User: How does a small helical binder cover a sheet where nonpolar patches lie among polar and charged side chains? The target is an interleukin-17 receptor fibronectin-III-like domain-containing protein from Laurasiatheria.

Target sequence: MVQHTLTPGDLRDLRVEPVKSSVAMEDYSILMNVSWRLRADASVRFLKATKICVTGKSNVQSHSCVRCNYTEAFQTQTRPSGGRWTFSYTGFPVEPNTLYFIGAHNIPNANMNEDPPSMSVNFTSPGCLNHIMKYRKKCIEAGK

Starting 87-residue minibinder: MEELLREVRRLAKKAGFNERLQRRILRRVRKVLRKYPNASEDKLFFEVYWGVDVTANKRGKSIPKEFQKEFAEKLREAVREYVRENR

Advisor: It has to bury the nonpolar surface while leaving polar groups with partners or access to water. This binder mainly uses helix 3. All structures and outcomes here come from computation rather than measurement. Each variant is compared with the reference, the best design so far.

User: What does D53G do in helix 3?

Advisor: It is predicted to be strongly deleterious. Binder Asp53 rests against target Lys51 and forms a salt bridge with it, whereas the glycine variant cannot be placed reliably on the target. Losing the charge pair probably matters, and glycine may also loosen the helix.

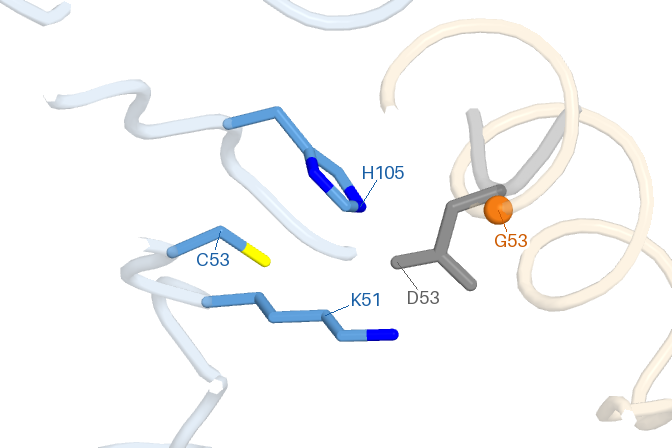
D53G near target Lys51, Cys53 and His105, with the old side chain gray, the new one orange and target residues blue. The close-ups each come from a single predicted structure, whose polar contacts are dashed; the text goes by what most predictions agree on, which may be fewer bonds.

User: And W50M, a turn earlier?

Advisor: It outperforms the start by a wide margin in silico and becomes the reference. Binder Trp50 covers target Gly103, Ala104, His105 and Ser118; methionine keeps Gly103 and reaches target Cys53. Elsewhere, binder Arg28 gains a hydrogen bond to the target Pro116 backbone, and binder Lys31 pairs with target Asp115. A slimmer, flexible nonpolar side chain may let the binder settle better.

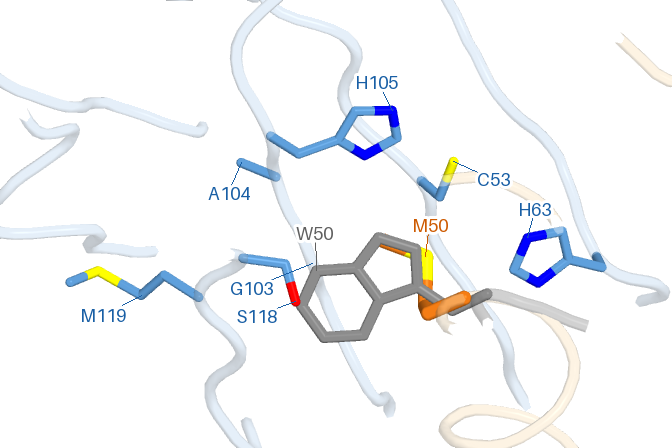
W50M with target Cys53, Gly103, Ala104, His105 and Ser118.

User: What about Y49M next door?

Advisor: The mutation is predicted to be neutral, so Tyr49 stays. Either side chain lies against target His63, suggesting that this contact does not require a ring.

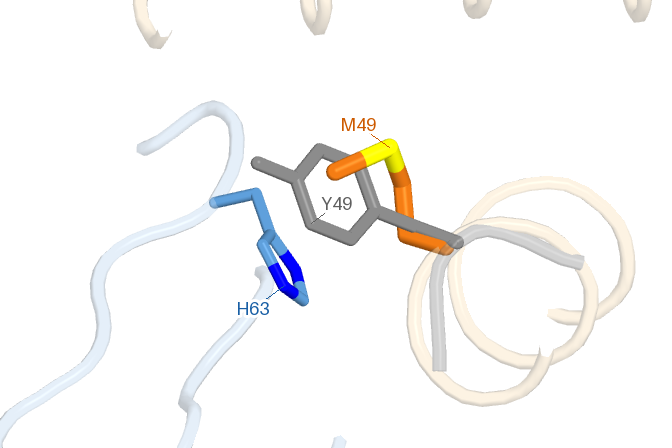
Y49M beside target His63.

User: How does D53M fare?

Advisor: The calculation strongly disfavors it. Methionine cannot replace the salt bridge to target Lys51, and no dependable binding arrangement emerges. Since methionine suits helices, the missing carboxylate is a likelier common explanation for this and D53G than helix stability.

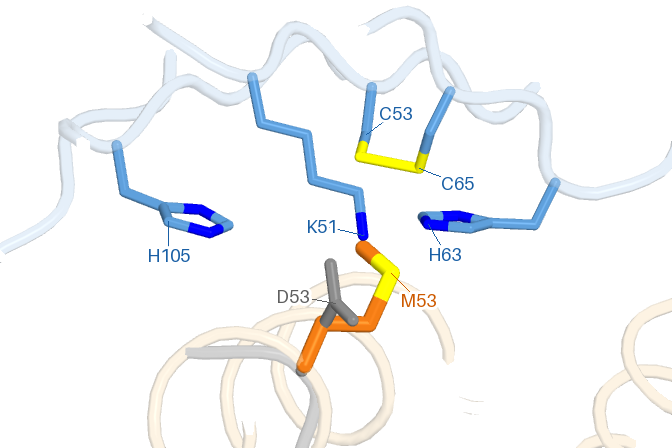
D53M overlaid on the reference pose, near target Lys51, Cys53 and His105.

User: What happens with F46E, also in helix 3?

Advisor: It underperforms badly in silico. Binder Phe46 spreads across target Thr55, His63, Phe101, Ile102, Gly103 and Ser120. Glutamate hydrogen-bonds to the Gly103 backbone but retains packing only with Phe101. That bond probably cannot repay the lost coverage and the cost of taking a charge out of water.

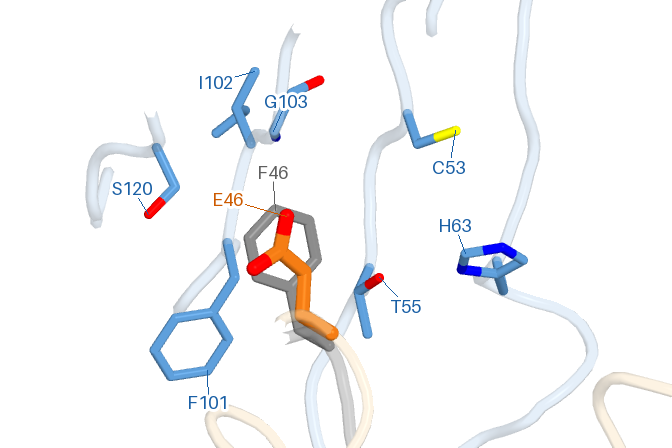
F46E among target Thr55, Phe101, Ile102, Gly103 and Ser120.

User: And V54R, farther along the helix?

Advisor: It is predicted to be beneficial and joins W50M in the reference. Binder Val54 touches target His105 and Pro116, while arginine lies along His105 and Ser118. Binder Asn57 gains a hydrogen bond to target Lys51, and binder Arg28 replaces Lys31 as the partner of target Asp115. A long side chain with a polar tip may suit this partly polar surface, even without its own salt bridge.

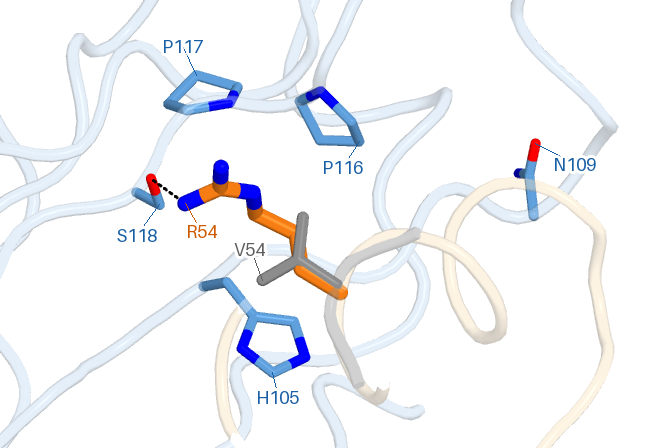
V54R with target His105, Pro116 and Ser118.

User: What does Y49M do on this background?

Advisor: It is again neutral in the calculation and is not kept. The contact with target His63 persists. Elsewhere, new hydrogen bonds to the target backbone accompany lost packing by binder Asp53 and Lys58.

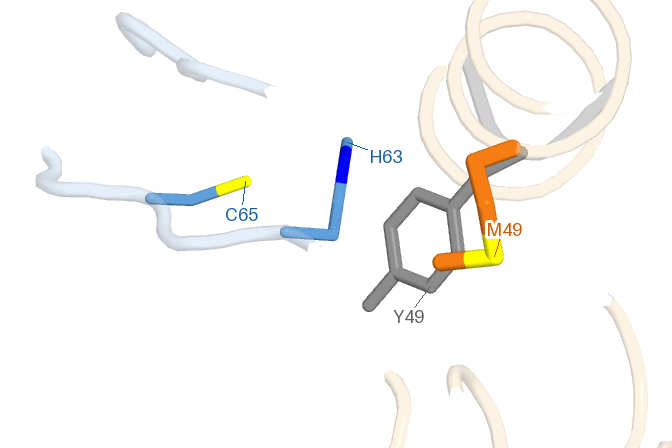
Y49M near target His63 and Cys65.

User: And D53M with Arg54 present?

Advisor: The prediction is again strongly deleterious. Binder Asp53 now touches target His105 as well as pairing with Lys51, and methionine leaves the binder's placement uncertain. Arg54 apparently cannot compensate for the missing acid.

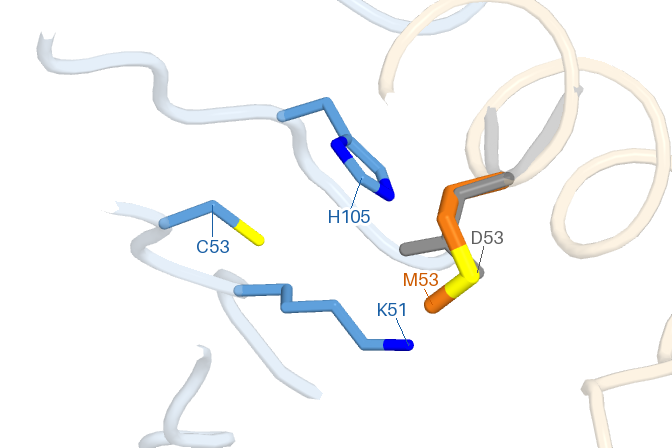
D53M overlaid on the reference pose, with target Lys51, Cys53 and His105.

User: What about N57D, late in helix 3?

Advisor: It performs like the reference in silico, so Asn57 remains. Aspartate turns the hydrogen bond with target Lys51 into a salt bridge and keeps contact with target His105 and Ile107. Binder Asp53 loses packing against Lys51 and His105, which may offset any gain.

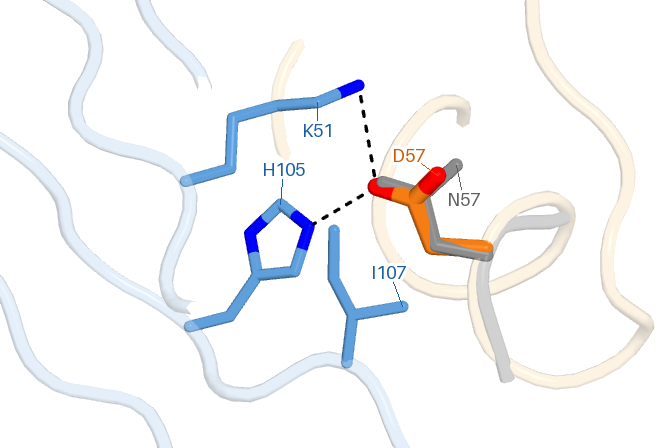
N57D beside target Lys51, His105 and Ile107.

User: And D42E, at the other end of that helix?

Advisor: The calculation has no preference, and Asp42 stays. Both acids only graze the target around Gly56, Lys57 and Phe101, so the extra length seems to find little to engage.

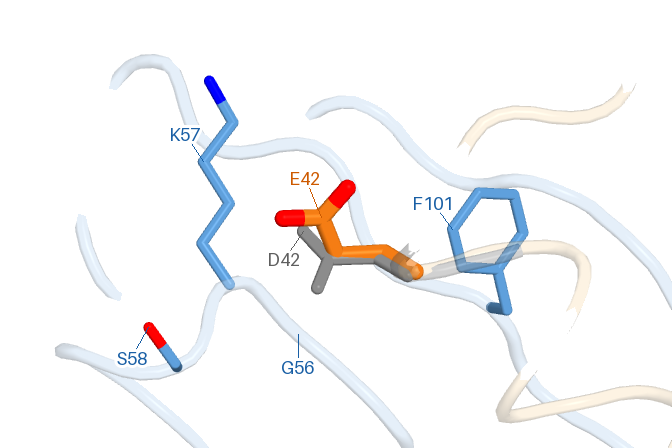
D42E near target Gly56, Lys57, Ser58 and Phe101.

User: What does G60S do in the loop after helix 3?

Advisor: It is predicted to be neutral and is not carried forward. Serine hydrogen-bonds to target Asn111, which glycine hardly reaches. A bond at the rim may simply replace one with water.

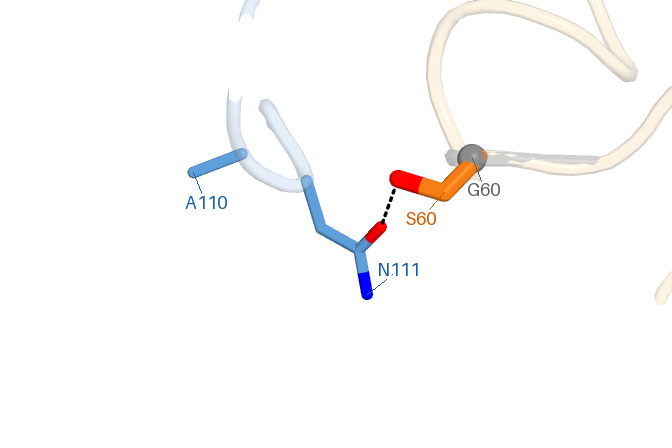
G60S beside target Ala110 and Asn111.

User: How does F46V compare?

Advisor: It is disfavored by the calculation. Valine keeps target Phe101 and Ser120 but gives up Thr55, Ile102 and Gly103, and the binder shifts on the target. Nonpolar character alone seems insufficient without the ring's reach.

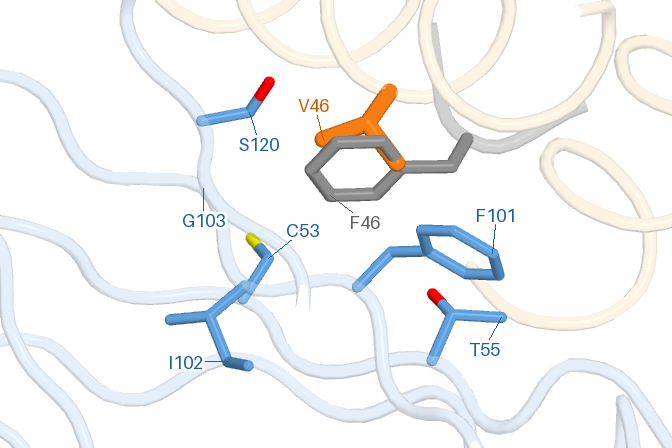
F46V among target Thr55, Phe101, Ile102, Gly103 and Ser120.

User: And M50K?

Advisor: This variant underperforms severely in silico. Binder Met50 sits on target Cys53 and Gly103, but with lysine no convincing complex is predicted. Both side chains are long and flexible, so placing a charge on this nonpolar spot is the likely problem.

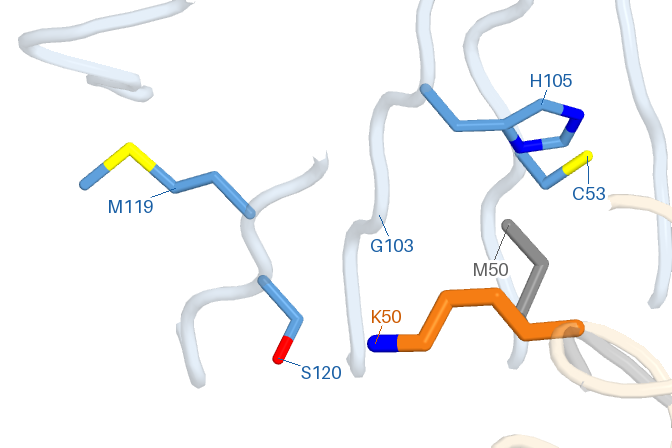
M50K overlaid on the reference pose, near target Cys53, Gly103 and His105.

User: What about D42P?

Advisor: The predicted effect is neutral, leaving the reference unchanged. Proline rests against target Lys57, which aspartate only brushes. Proline is often tolerated near the start of a helix, which may apply here.

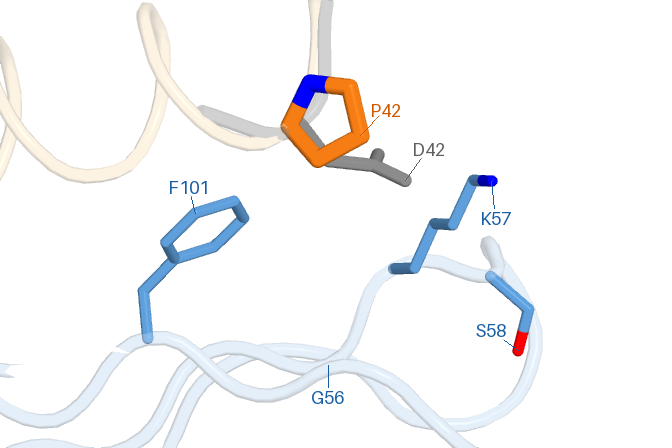
D42P near target Gly56, Lys57, Ser58 and Phe101.

User: What follows from K58E, a charge reversal near the end of helix 3?

Advisor: It is predicted to be deleterious. Binder Lys58 engages a target loop, touching Met112, Glu114 and Pro116, hydrogen-bonding to the Asn113 backbone and pairing with Asp115. Glutamate merely lies against Asp115 and Pro116. This acidic loop probably prefers a positive partner, despite the variant's new contacts elsewhere.

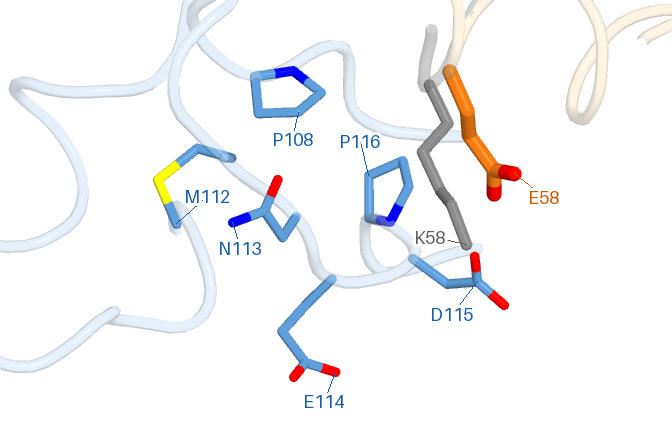
K58E with target Met112, Asn113, Glu114, Asp115 and Pro116.

User: And K43I, early in the helix?

Advisor: It underperforms the reference in silico. Both side chains contact target Phe101, and there are gains and a loss elsewhere, so the contacts do not clearly explain the result.

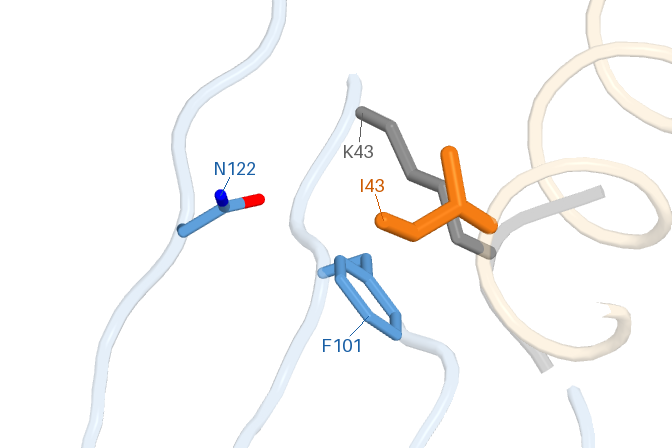
K43I beside target Phe101 and Asn122.

User: What does R54G do?

Advisor: The calculation disfavors it. Arginine's packing against target His105 and Ser118 gives way to faint contact with His105 and Pro116, and binder Lys58 loses its bond to the target Asn113 backbone. Reduced coverage and a more flexible helix could both contribute.

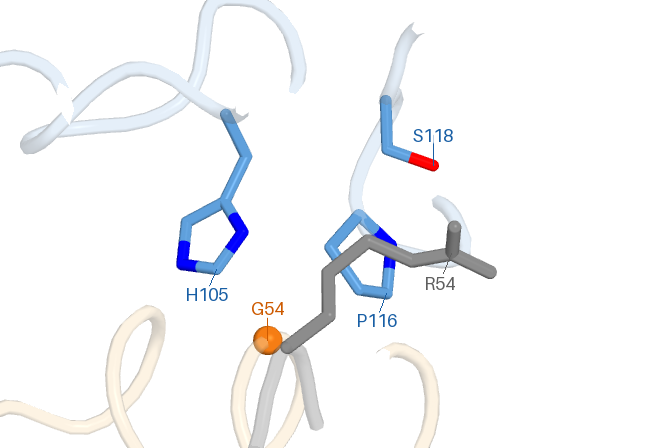
R54G near target His105, Pro116 and Ser118.

User: And F46W?

Advisor: Tryptophan is predicted to be deleterious. It adds target Cys53, Val54 and His63 to the ring's contacts but loses Ser120, while binder Asp53 loses its packing on target His105. The larger ring may disturb the surrounding fit despite touching more of the target.

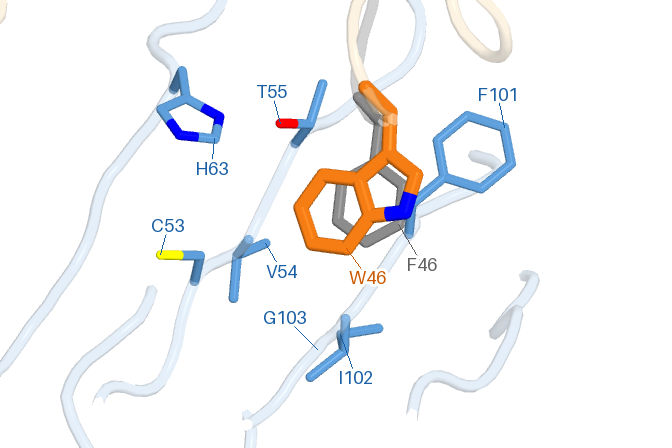
F46W among target Cys53, Val54, Thr55, His63 and Phe101.

User: Which design comes out best overall?

Advisor: The W50M/V54R variant, which far outperforms the start in silico and has a confidently predicted interface.

Final sequence: MEELLREVRRLAKKAGFNERLQRRILRRVRKVLRKYPNASEDKLFFEVYMGVDRTANKRGKSIPKEFQKEFAEKLREAVREYVRENR

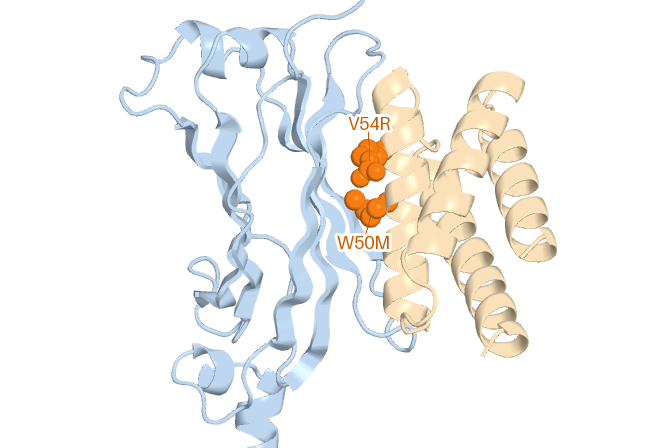
The final complex, with the target pale blue, the binder pale orange and the W50M/V54R side chains as orange spheres.

User: So what does this target want from a binder?

Advisor: The predictions favor a helix with a closely sized nonpolar center. Binder Phe46 covers the target sheet around Phe101 and Gly103 better than valine or tryptophan, and flexible Met50 suits target Cys53 and Gly103. Beside that center, they favor an acid at binder position 53 for target Lys51, a long arginine at 54 along target His105 and Ser118, and a positive lysine at 58 for the target loop containing Asp115. Lysine is also preferred to isoleucine at binder position 43.

Binder positions 42, 49, 57 and 60 tolerate the mutations tried without benefiting. The calculations argue against putting charge at 46 or 50, using tryptophan at either, stripping the side chain from 54, reversing the charge at 58, or removing the carboxylate at 53.